# Designing a Minibinder Against Ribosomal Protein uS15

The target is small ribosomal subunit protein uS15, a protein that binds ribosomal RNA; the sequence shown may be one domain of it. The site is made mostly of helix. Leu43, Leu56, Leu57 and Val60 give it a greasy strip, while Arg53, Arg54, Arg63, Arg64 and Arg65 surround that strip with positive charge. Lys47 and the tail residues Leu87, Arg88 and Arg89 lie in loops.

Target sequence: MALTTEEKKQVLSEYGLHETDTGSPEAQVAMLTKRIVDLTEHLKMHKHDHHSRRGLLLLVGRRRRLLKYVQKVDIARYRSLIERLGLRR

The binder is a 68-residue helical minibinder. Its helices 2 and 3 face the target.

Starting design: SYREYAESLREDSTNVVAAILSGEATIDDLLDVAADYAERGEDEGSDEKVALAESRMTDMFDAIDAAQ

Predicted starting complex, target first:
């Protein structure tokens, strides 16, 4: 699912490196996470929406690769990011 | 092979659901299992494997919902 303009603004203000940050790994992971959560809730109500299932797995794959990148290049940023977003313990 | 893929996916799905129900894992771990298998299917060009990963994701959600 696509994010509304207001949802993007809220996510970027909470999780970006600075208020106008739209390109950092942190901003990208945060936006993917919001989309993943929204799509997961959508699929709980619409279990037969096979197109949305495929979309969900694509978003999760993208987030996984980005997090692997962050982990490889800066473990401190990675640890901060997963904690802030409530991902993996 | 498809049989080995399906067996491995079933085992990993069962394990992650059990871990979620015991408080040792989260929904994000479930999604990572499904996405990992979907990626393997994509890399091989196997629509059949990708479809199975998608179906198992739904089954995992259903299993968690049924237990709560």
């Amino acid at each position: 699912m696509a994010l509304t303009t207001e949802e993007k603004k809220q996510v970027l203000s909470e999780y970006g490196l600075h208020e106008t940050d739209t390109g950092s790994p942190e901003a990208q992971v945060a936006m993917l996470t919001k989309r993943i959560v929204d799509l997961t809730e959508h699929l709980k109500m619409h279990k037969h929406d096979h197109h949305s299932r495929r979309g969900l797995l694509l978003l999760v794959g993208r987030r996984r690769r980005l997090l692997k990148y962050v982990q490889k290049v800066d473990i401190a940023r990675y640890r901060s990011l997963i904690e802030r977003l409530g991902l993996r313990r | 092979s498809y049989r080995e893929y399906a067996e491995s996916l079933r085992e990993d799905s069962t394990n992650v659901v059990a871990a979620i129900l015991s408080g040792e894992a989260t929904i994000d771990d479930l999604l990572d299992v499904a996405a990992d298998y979907a990626e393997r299917g994509e890399d091989e060009g196997s629509d059949e494997k990708v479809a199975l990963a998608e179906s198992r994701m739904t089954d995992m959600f259903d299993a968690i919902d049924a237990a709560q």

In the starting design, binder residues Leu31 and Met57 cover the greasy strip, and acids such as Asp36 and Glu42 pair with arginines. Every structure and every outcome below is a model's prediction; nothing here has been measured in a laboratory.

Each variant is compared with the current lead, which at first is the starting design.

## Ala51→Glu

Problem: Ala51 sits on helix 3 and has no steady contact with the target. What does an acid do there?

Solution: The variant is expected to be a stronger binder than the current lead, and it takes over as lead. Glu51 makes no steady contact either. Elsewhere, Ala34 now packs against Leu57, while Thr58 loses its packing on Arg53. The contacts don't explain the gain; extra negative charge near a basic target may help from a distance.

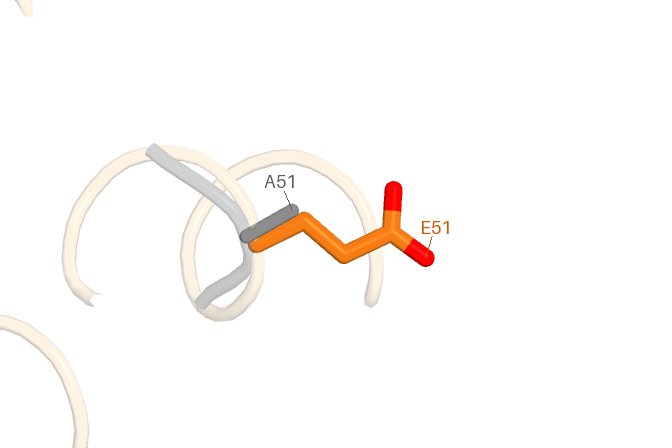
Ala51→Glu in close-up, with the old side chain gray and the new one orange; no target residue (blue) is close enough to be drawn. Here and below, any dashes link polar atoms that lie close in one sampled model; some don't hold up in repeat predictions, and the text doesn't count them.

## Leu31→Met and Glu42→Asp

Problem: On helix 2, Leu31 packs against Leu56 and Val60, and Glu42 forms a salt bridge with Arg54. Both edits keep the general character of the side chain. Is that enough?

Solution: By the score, the variant is far inferior, and the lead stays. The model no longer places the binder with confidence, so there are no new contacts to read. Asp is shorter than Glu and may not reach Arg54 as well, but the two edits can't be separated.

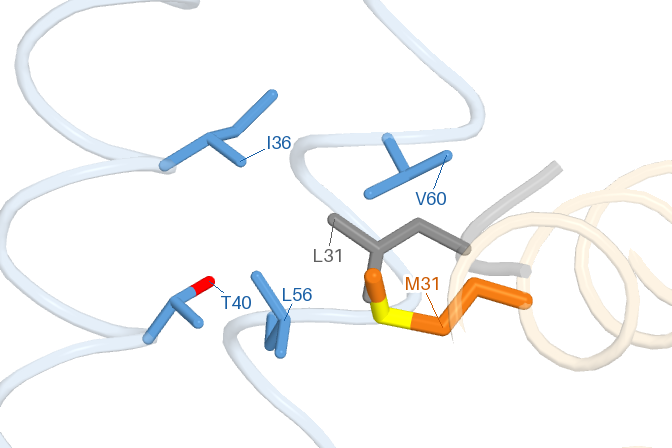
Leu31→Met near target residues Ile36, Thr40, Leu56 and Val60.

## Asp29→Asn

Problem: Asp29, on helix 2, forms a salt bridge with Arg89 in the target's tail. What happens if its charge is removed but its size is kept?

Solution: Computed binding hardly moves, and the lead stays. Asn29 has no steady contact with the target. The neutral side chain can't form a salt bridge, yet this one seems to carry little weight in the prediction.

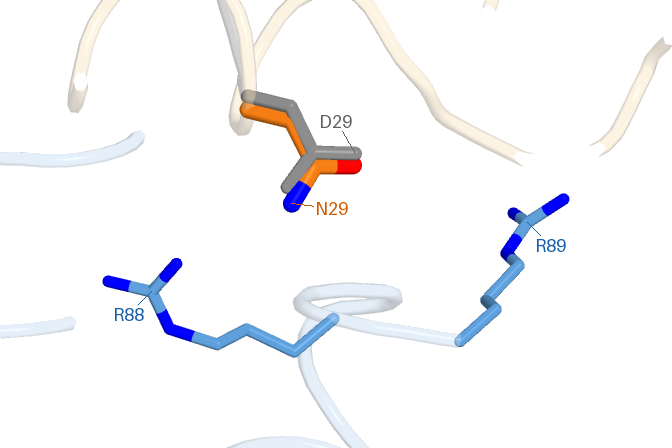
Asp29→Asn beside target residues Arg88 and Arg89.

## Ser55→Asp and Thr58→Gln

Problem: On helix 3, Ser55 just grazes Arg53, and Thr58 hydrogen-bonds to the same arginine. Do an acid and a longer polar side chain use this area better?

Solution: The variant is more likely to bind, by the model, and becomes the current lead. Asp55 forms a salt bridge with Arg53. The Gln58 side chain hydrogen-bonds to the backbone of Leu43 and packs on Lys47 and Arg53. Added charge and reach plausibly both help, though the edits came together.

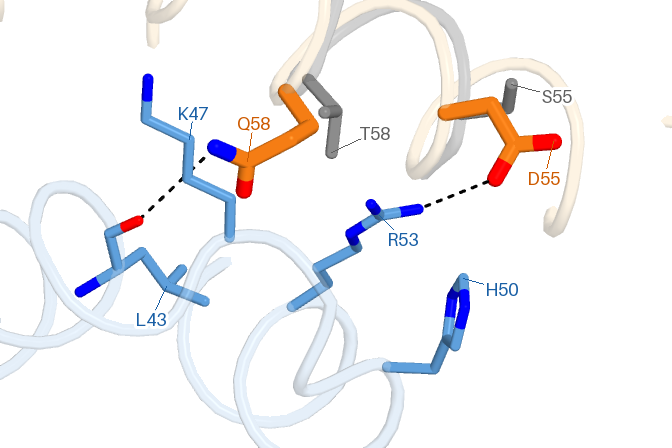
Ser55→Asp and Thr58→Gln near target residues Leu43, Lys47, His50 and Arg53.

## Ala53→Asn

Problem: Ala53, on helix 3, lightly touches Leu57. Is there room for a somewhat larger, polar side chain?

Solution: The edit is computed to be strongly unfavorable, and the lead is unchanged. The binder loses its confident placement. Since this is the only edit, position 53 itself is sensitive, perhaps because Asn is bulkier and more polar than Ala beside a greasy leucine.

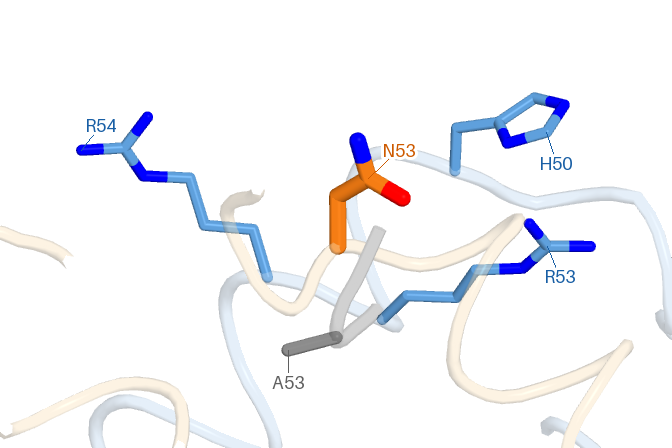
Ala53→Asn, laid onto the earlier design's pose, near target residues His50, Arg53 and Arg54.

## Phe61→Leu

Problem: Phe61, on helix 3, packs against Thr40, Leu43 and Leu56. Can a smaller greasy residue replace the aromatic ring?

Solution: The two designs come out about level, so the lead stays. Leu61 only skims Thr40 and Leu43, as expected of a smaller side chain. Asp62 gains packing on Lys47 and Asp32 on Arg64, which may offset the loss.

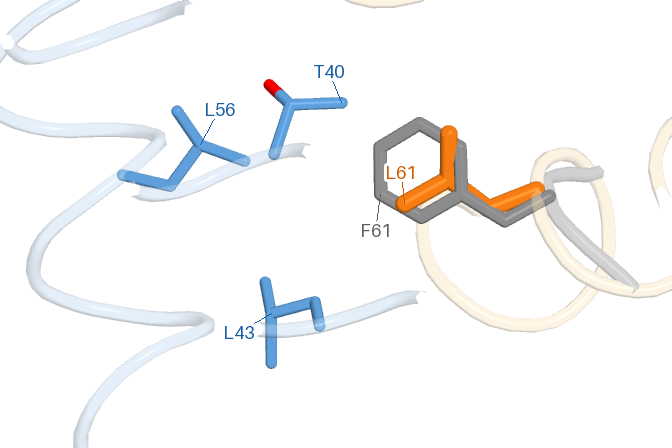
Phe61→Leu near target residues Thr40, Leu43 and Leu56.

## Ala25→Tyr, Leu31→Arg, Asp55→Tyr and Met57→Phe

Problem: Ala25, in the loop before helix 2, brushes Arg88. Leu31 packs on Leu56 and Val60, Asp55 pairs with Arg53, and Met57 packs on Arg53, Leu56 and Leu57. How does the interface take four large changes?

Solution: The variant is much less likely to bind, by the model, and is not carried forward. No trustworthy pose remains. Arg31 would put positive charge into a greasy patch ringed by arginines, a likely problem, but no single edit can be blamed.

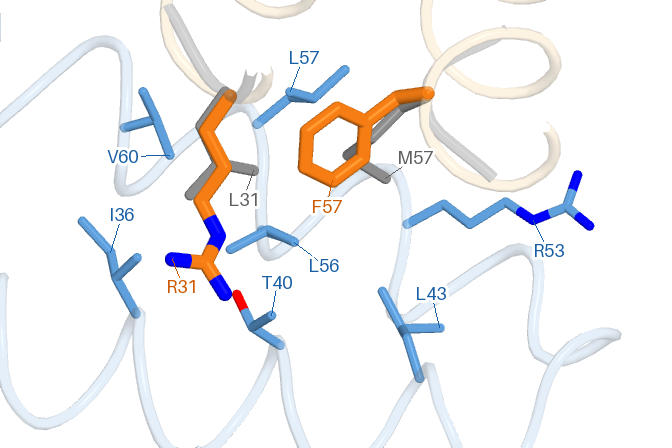
Leu31→Arg and Met57→Phe, laid onto the earlier design's pose, near target residues including Leu56, Leu57 and Val60.

## Thr26→Gly, Ala34→Lys, Glu54→Arg and Asp62→Glu

Problem: Thr26, in the loop, grazes Arg88. Ala34 packs on Leu57, Glu54 on Arg54 and Leu57, and Asp62 forms a salt bridge with Lys47. What if two of these positions turn positive?

Solution: Computed binding goes down sharply, and the lead holds. The model finds no dependable placement. Lys34 and Arg54 bring positive charge to an already positive surface, so repulsion is a reasonable suspect within this mixed set.

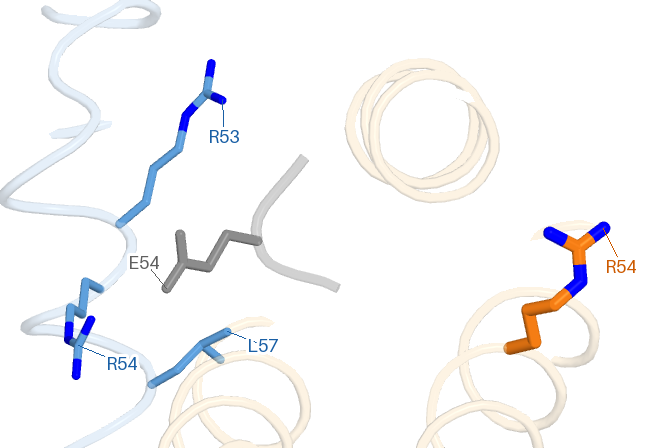
Glu54→Arg, laid onto the earlier design's pose, near target residues Arg53, Arg54 and Leu57.

## Asp28→Thr, Ala35→Asn, Asp55→Ser and Arg56→Met

Problem: On helix 2, Asp28 pairs with Arg63 and packs on Leu87, while Ala35 packs on Val60. On helix 3, Asp55 pairs with Arg53, and Arg56 has no steady contact. Can the design give up two acids here?

Solution: The variant is superior by the score and becomes the current lead. The side chains of Thr28 and Asn35 hydrogen-bond to the backbones of Leu87 and Leu57, and Asn35 also bonds to Arg64 while still packing on Val60. Ser55 only grazes Arg53, and Met56 touches nothing steadily. The new polar bonds may repay the lost salt bridges, but credit belongs to the set.

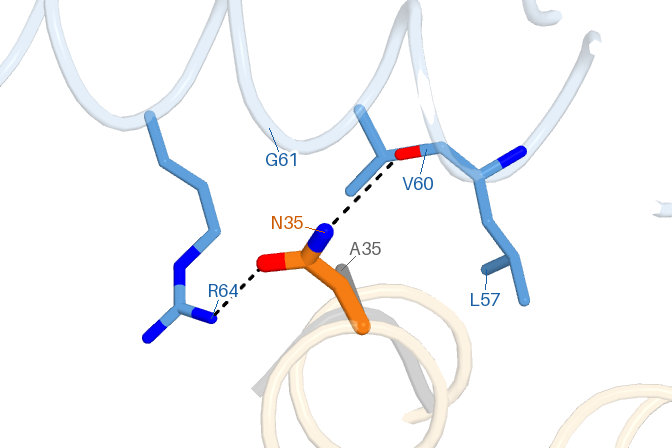
Ala35→Asn near target residues Leu57, Val60, Gly61 and Arg64.

## Ala25→Tyr, Leu31→Ser, Asn35→Phe and Asp62→Phe

Problem: Ala25 now brushes Arg89, and Leu31 still covers Leu56 and Val60. Asn35 holds Leu57, Val60 and Arg64, while Asp62 packs on and pairs with Lys47. Can greasy and polar roles be swapped around?

Solution: This variant is expected to be a far weaker binder, and the lead stays. The confident pose disappears. Ser31 offers little greasy surface, and Phe can't make the polar contacts of Asn35 or Asp62; which change matters most is unknown.

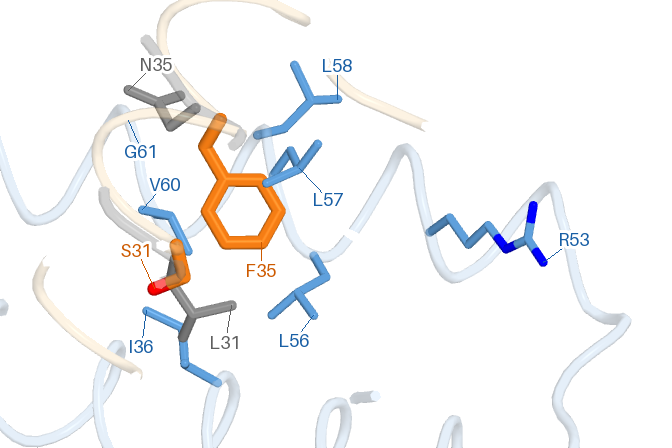
Leu31→Ser and Asn35→Phe, laid onto the earlier design's pose, near target residues including Leu56, Leu57 and Val60.

## Asp32→Glu

Problem: Asp32, on helix 2, forms salt bridges with Arg64 and Arg88, packs on Arg64, and hydrogen-bonds to it through its own backbone. Does a longer acid do the same work?

Solution: The edit is computed to be unfavorable, so Asp32 stays in the lead. Glu32 merely grazes Val60 and Arg64. Glu39 picks up a salt bridge with Arg64, but Thr26 and Thr28 lose their bonds to the Leu87 backbone. The charge is the same, so the extra length is the likely fault.

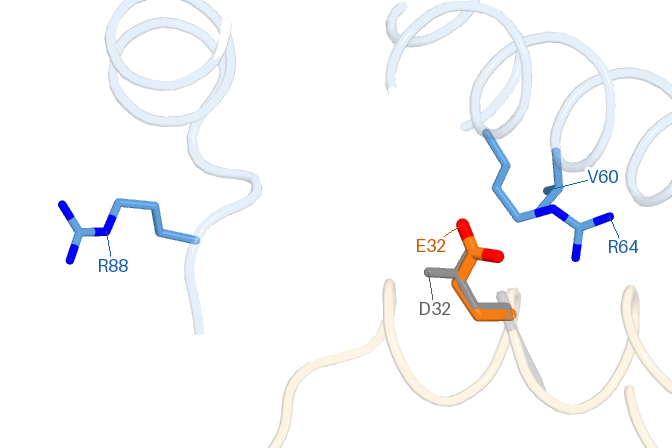
Asp32→Glu near target residues Val60, Arg64 and Arg88.

## Asp32→Glu and Asp62→Tyr

Problem: The same Asp32 edit returns, now joined by one at Asp62, which packs on Lys47 and forms a salt bridge with it. Does an aromatic ring at 62 change the picture?

Solution: By the score, the pair is far inferior to the lead, which stays. Glu32 again makes only light contacts. Tyr62 still packs on Lys47, but without an acid's charge it has no salt bridge, and the bonds to Leu87 are lost again.

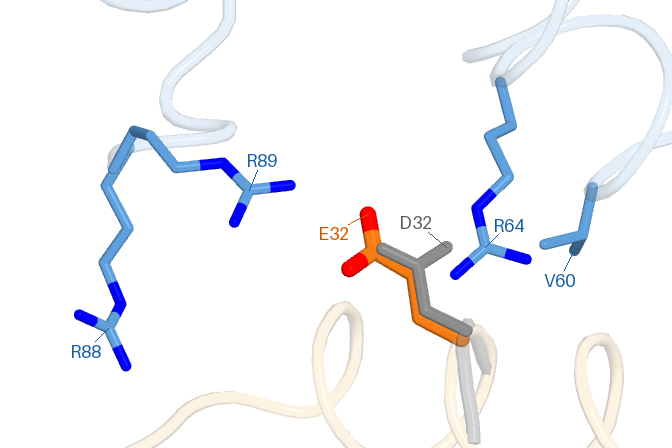
Asp32→Glu, in the variant that also carries Asp62→Tyr, near target residues Val60, Arg64, Arg88 and Arg89.

## Asp36→Asn and Ser55→Ala

Problem: Asp36, on helix 2, forms a salt bridge with Arg64, while Ser55 only grazes Arg53. How much rests on these two polar residues?

Solution: The variant is much less likely to bind, by the model, and the lead remains. The binder shifts to a different pose, where Asn36 just touches Arg88 and Ala55 touches nothing steadily. Losing the charge at 36 is the more plausible cause, as Ser55 had little contact to lose.

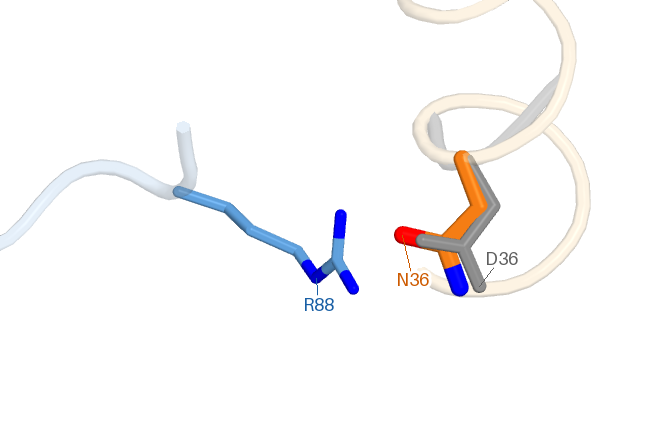
Asp36→Asn beside target residue Arg88, with the old binder laid onto the new pose.

## Glu24→Gln, Ala25→Lys, Glu39→Gln and Phe61→Trp

Problem: Glu24 and Ala25, in the loop, brush Arg89. Glu39, on helix 2, pairs with Arg65, and Phe61 packs on Thr40, Leu43 and Leu56. What follows when two acids are neutralized, a lysine is added and the ring grows?

Solution: Computed binding falls steeply, and nothing is carried forward. The model can't place this variant reliably. Three of the edits make the binder less negative, which suits a basic target poorly, though the larger Trp could also be at fault.

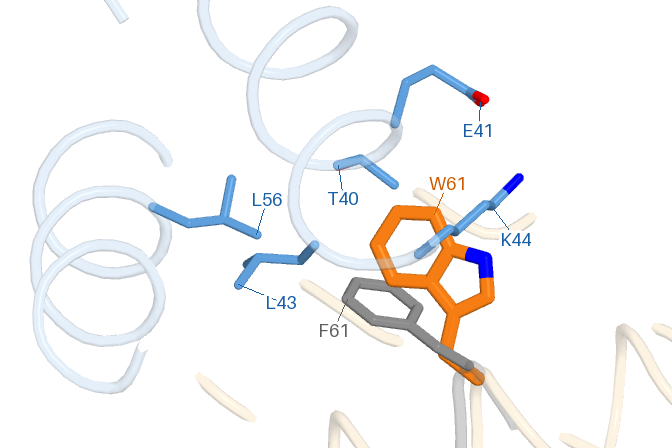
Phe61→Trp, laid onto the earlier design's pose, near target residues including Thr40, Leu43 and Leu56.

## Asn35→Val and Met57→Ile

Problem: Asn35 hydrogen-bonds to the Leu57 backbone and to Arg64, and Met57 packs on Arg53, Leu56 and Leu57. Would two branched, greasy side chains fit the strip better?

Solution: The variant is predicted to bind far more weakly, and the lead stays. Val35 packs on Leu57, Val60 and Arg64 but can't hydrogen-bond through its side chain. Ile57 keeps Arg53 and Leu57 but misses Leu56. Packing at 35 apparently doesn't make up for these losses.

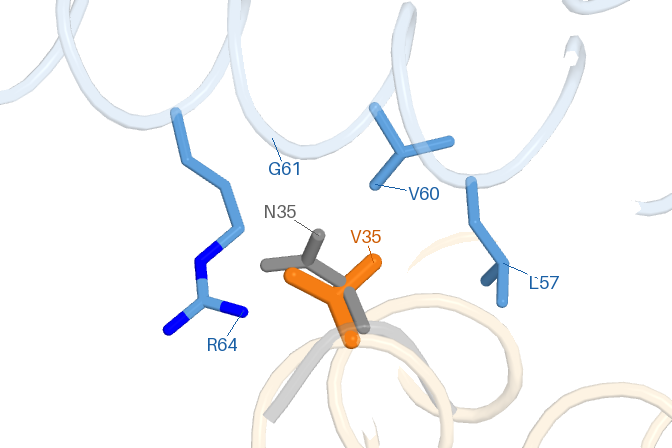
Asn35→Val near target residues Leu57, Val60, Gly61 and Arg64.

## Gln58→Met and Asp62→Ile

Problem: On helix 3, Gln58 bonds to the Leu43 backbone and packs on Lys47 and Arg53, while Asp62 packs on and pairs with Lys47. Can greasy side chains stand in for both?

Solution: The model sees no real difference, so the lead is kept. Met58 packs on Leu43, Lys47 and Arg53, and Ile62 packs on Lys47. Greasy contact seems to make up for the lost polar ones here, even though Asp36 also loses its salt bridge with Arg64.

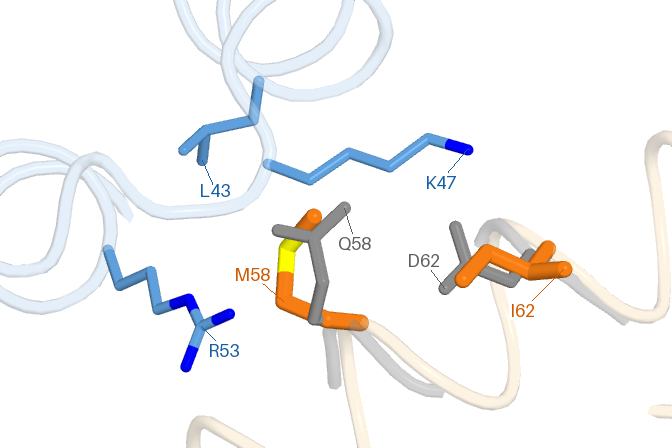
Gln58→Met and Asp62→Ile near target residues Leu43, Lys47 and Arg53.

## Asn35→Asp and Gln58→Leu

Problem: Asn35 and Gln58 both hydrogen-bond to the target's backbone, at Leu57 and Leu43. Could an acid at 35 and a greasy residue at 58 serve instead?

Solution: The pair is computed to be highly unfavorable, and the lead is unchanged. The binder adopts a different pose. Asp35 gains a salt bridge with Arg64, and Leu58 packs only on Arg53. Both backbone bonds are gone, which may outweigh the new charge pair.

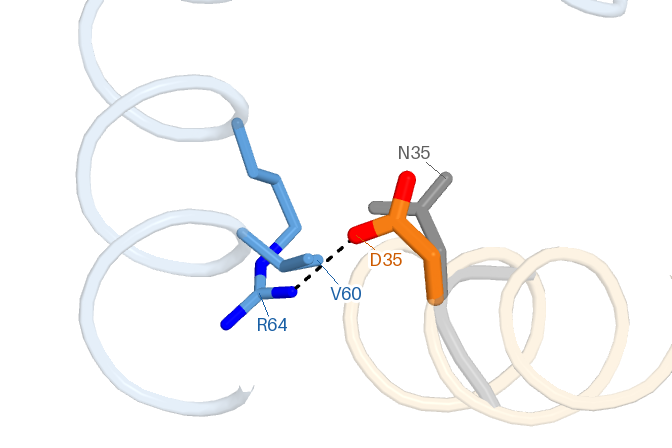
Asn35→Asp near target residues Val60 and Arg64, with the old binder laid onto the new pose.

## Asp36→Glu, Ala38→Leu, Val50→Ser and Met57→Phe

Problem: Asp36 pairs with Arg64, Ala38 skims Leu57, Val50 skims Arg54, and Met57 packs on Arg53, Leu56 and Leu57. Can these positions take a longer acid, a bigger greasy residue, a smaller polar one and an aromatic ring?

Solution: This variant is far inferior by the score, and the lead stands. No confident pose survives. Larger side chains at 38 and 57 may crowd a close-packed area, but the edits can't be told apart.

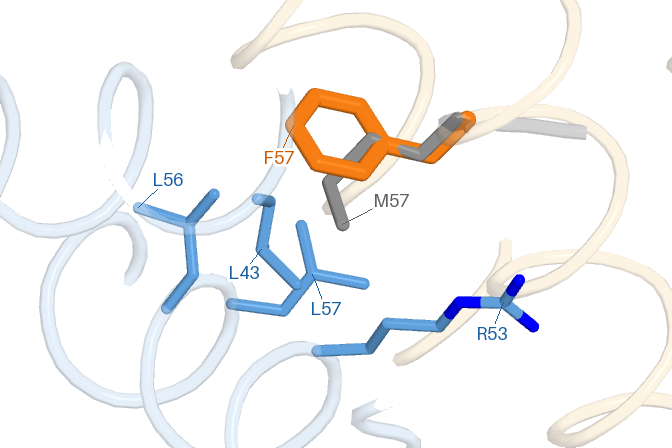
Met57→Phe, laid onto the earlier design's pose, near target residues Leu43, Arg53, Leu56 and Leu57.

## The best design

The overall best is the variant with Thr28, Asn35, Ser55 and Met56, which also carries the earlier Glu51 and Gln58. It is expected to be a far stronger binder than the starting design, and its interface is predicted with confidence.

Final design: SYREYAESLREDSTNVVAAILSGEATITDLLDVANDYAERGEDEGSDEKVELAESMMQDMFDAIDAAQ

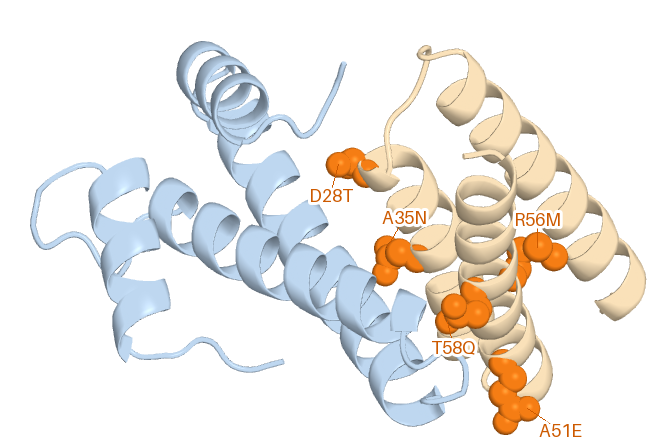
The whole final complex, with the target pale blue, the binder pale orange, and the side chains that differ from the start shown as orange spheres.

## What this target wants from a binder

The predictions favor a greasy center with acids around it. Leu31 and Met57 cover Leu56, with Val60 and Leu57 beside them, and every variant that changes either one does far worse, though always alongside other edits. Phe61 adds packing, but Leu does about as well there. Position 53 favors a small Ala.

Around that center, the arginines call for acids of the right length. Asp32 is the clearest case, since Glu alone is worse. Asp36, Glu42 and Glu54 also appear worth keeping, on evidence from combined edits. Not every charge matters equally: Asp29 can become Asn at little predicted cost, and Asp62 can become Ile when Met replaces Gln58.

Polar side chains that reach the target's backbone look valuable. Thr28 and Asn35 arrive in an improved set, and both replacements that keep Asn35's packing but lose its backbone bond, Val and Asp, fall in far weaker pairs. Gln58 also arrives in an improved pair, though Met can apparently fill its place.

What the predictions advise against is added positive charge facing the arginines, polar residues in the greasy center, and bulk where the fit is already close. Several of these warnings come from variants with many edits, so they are best tested one change at a time.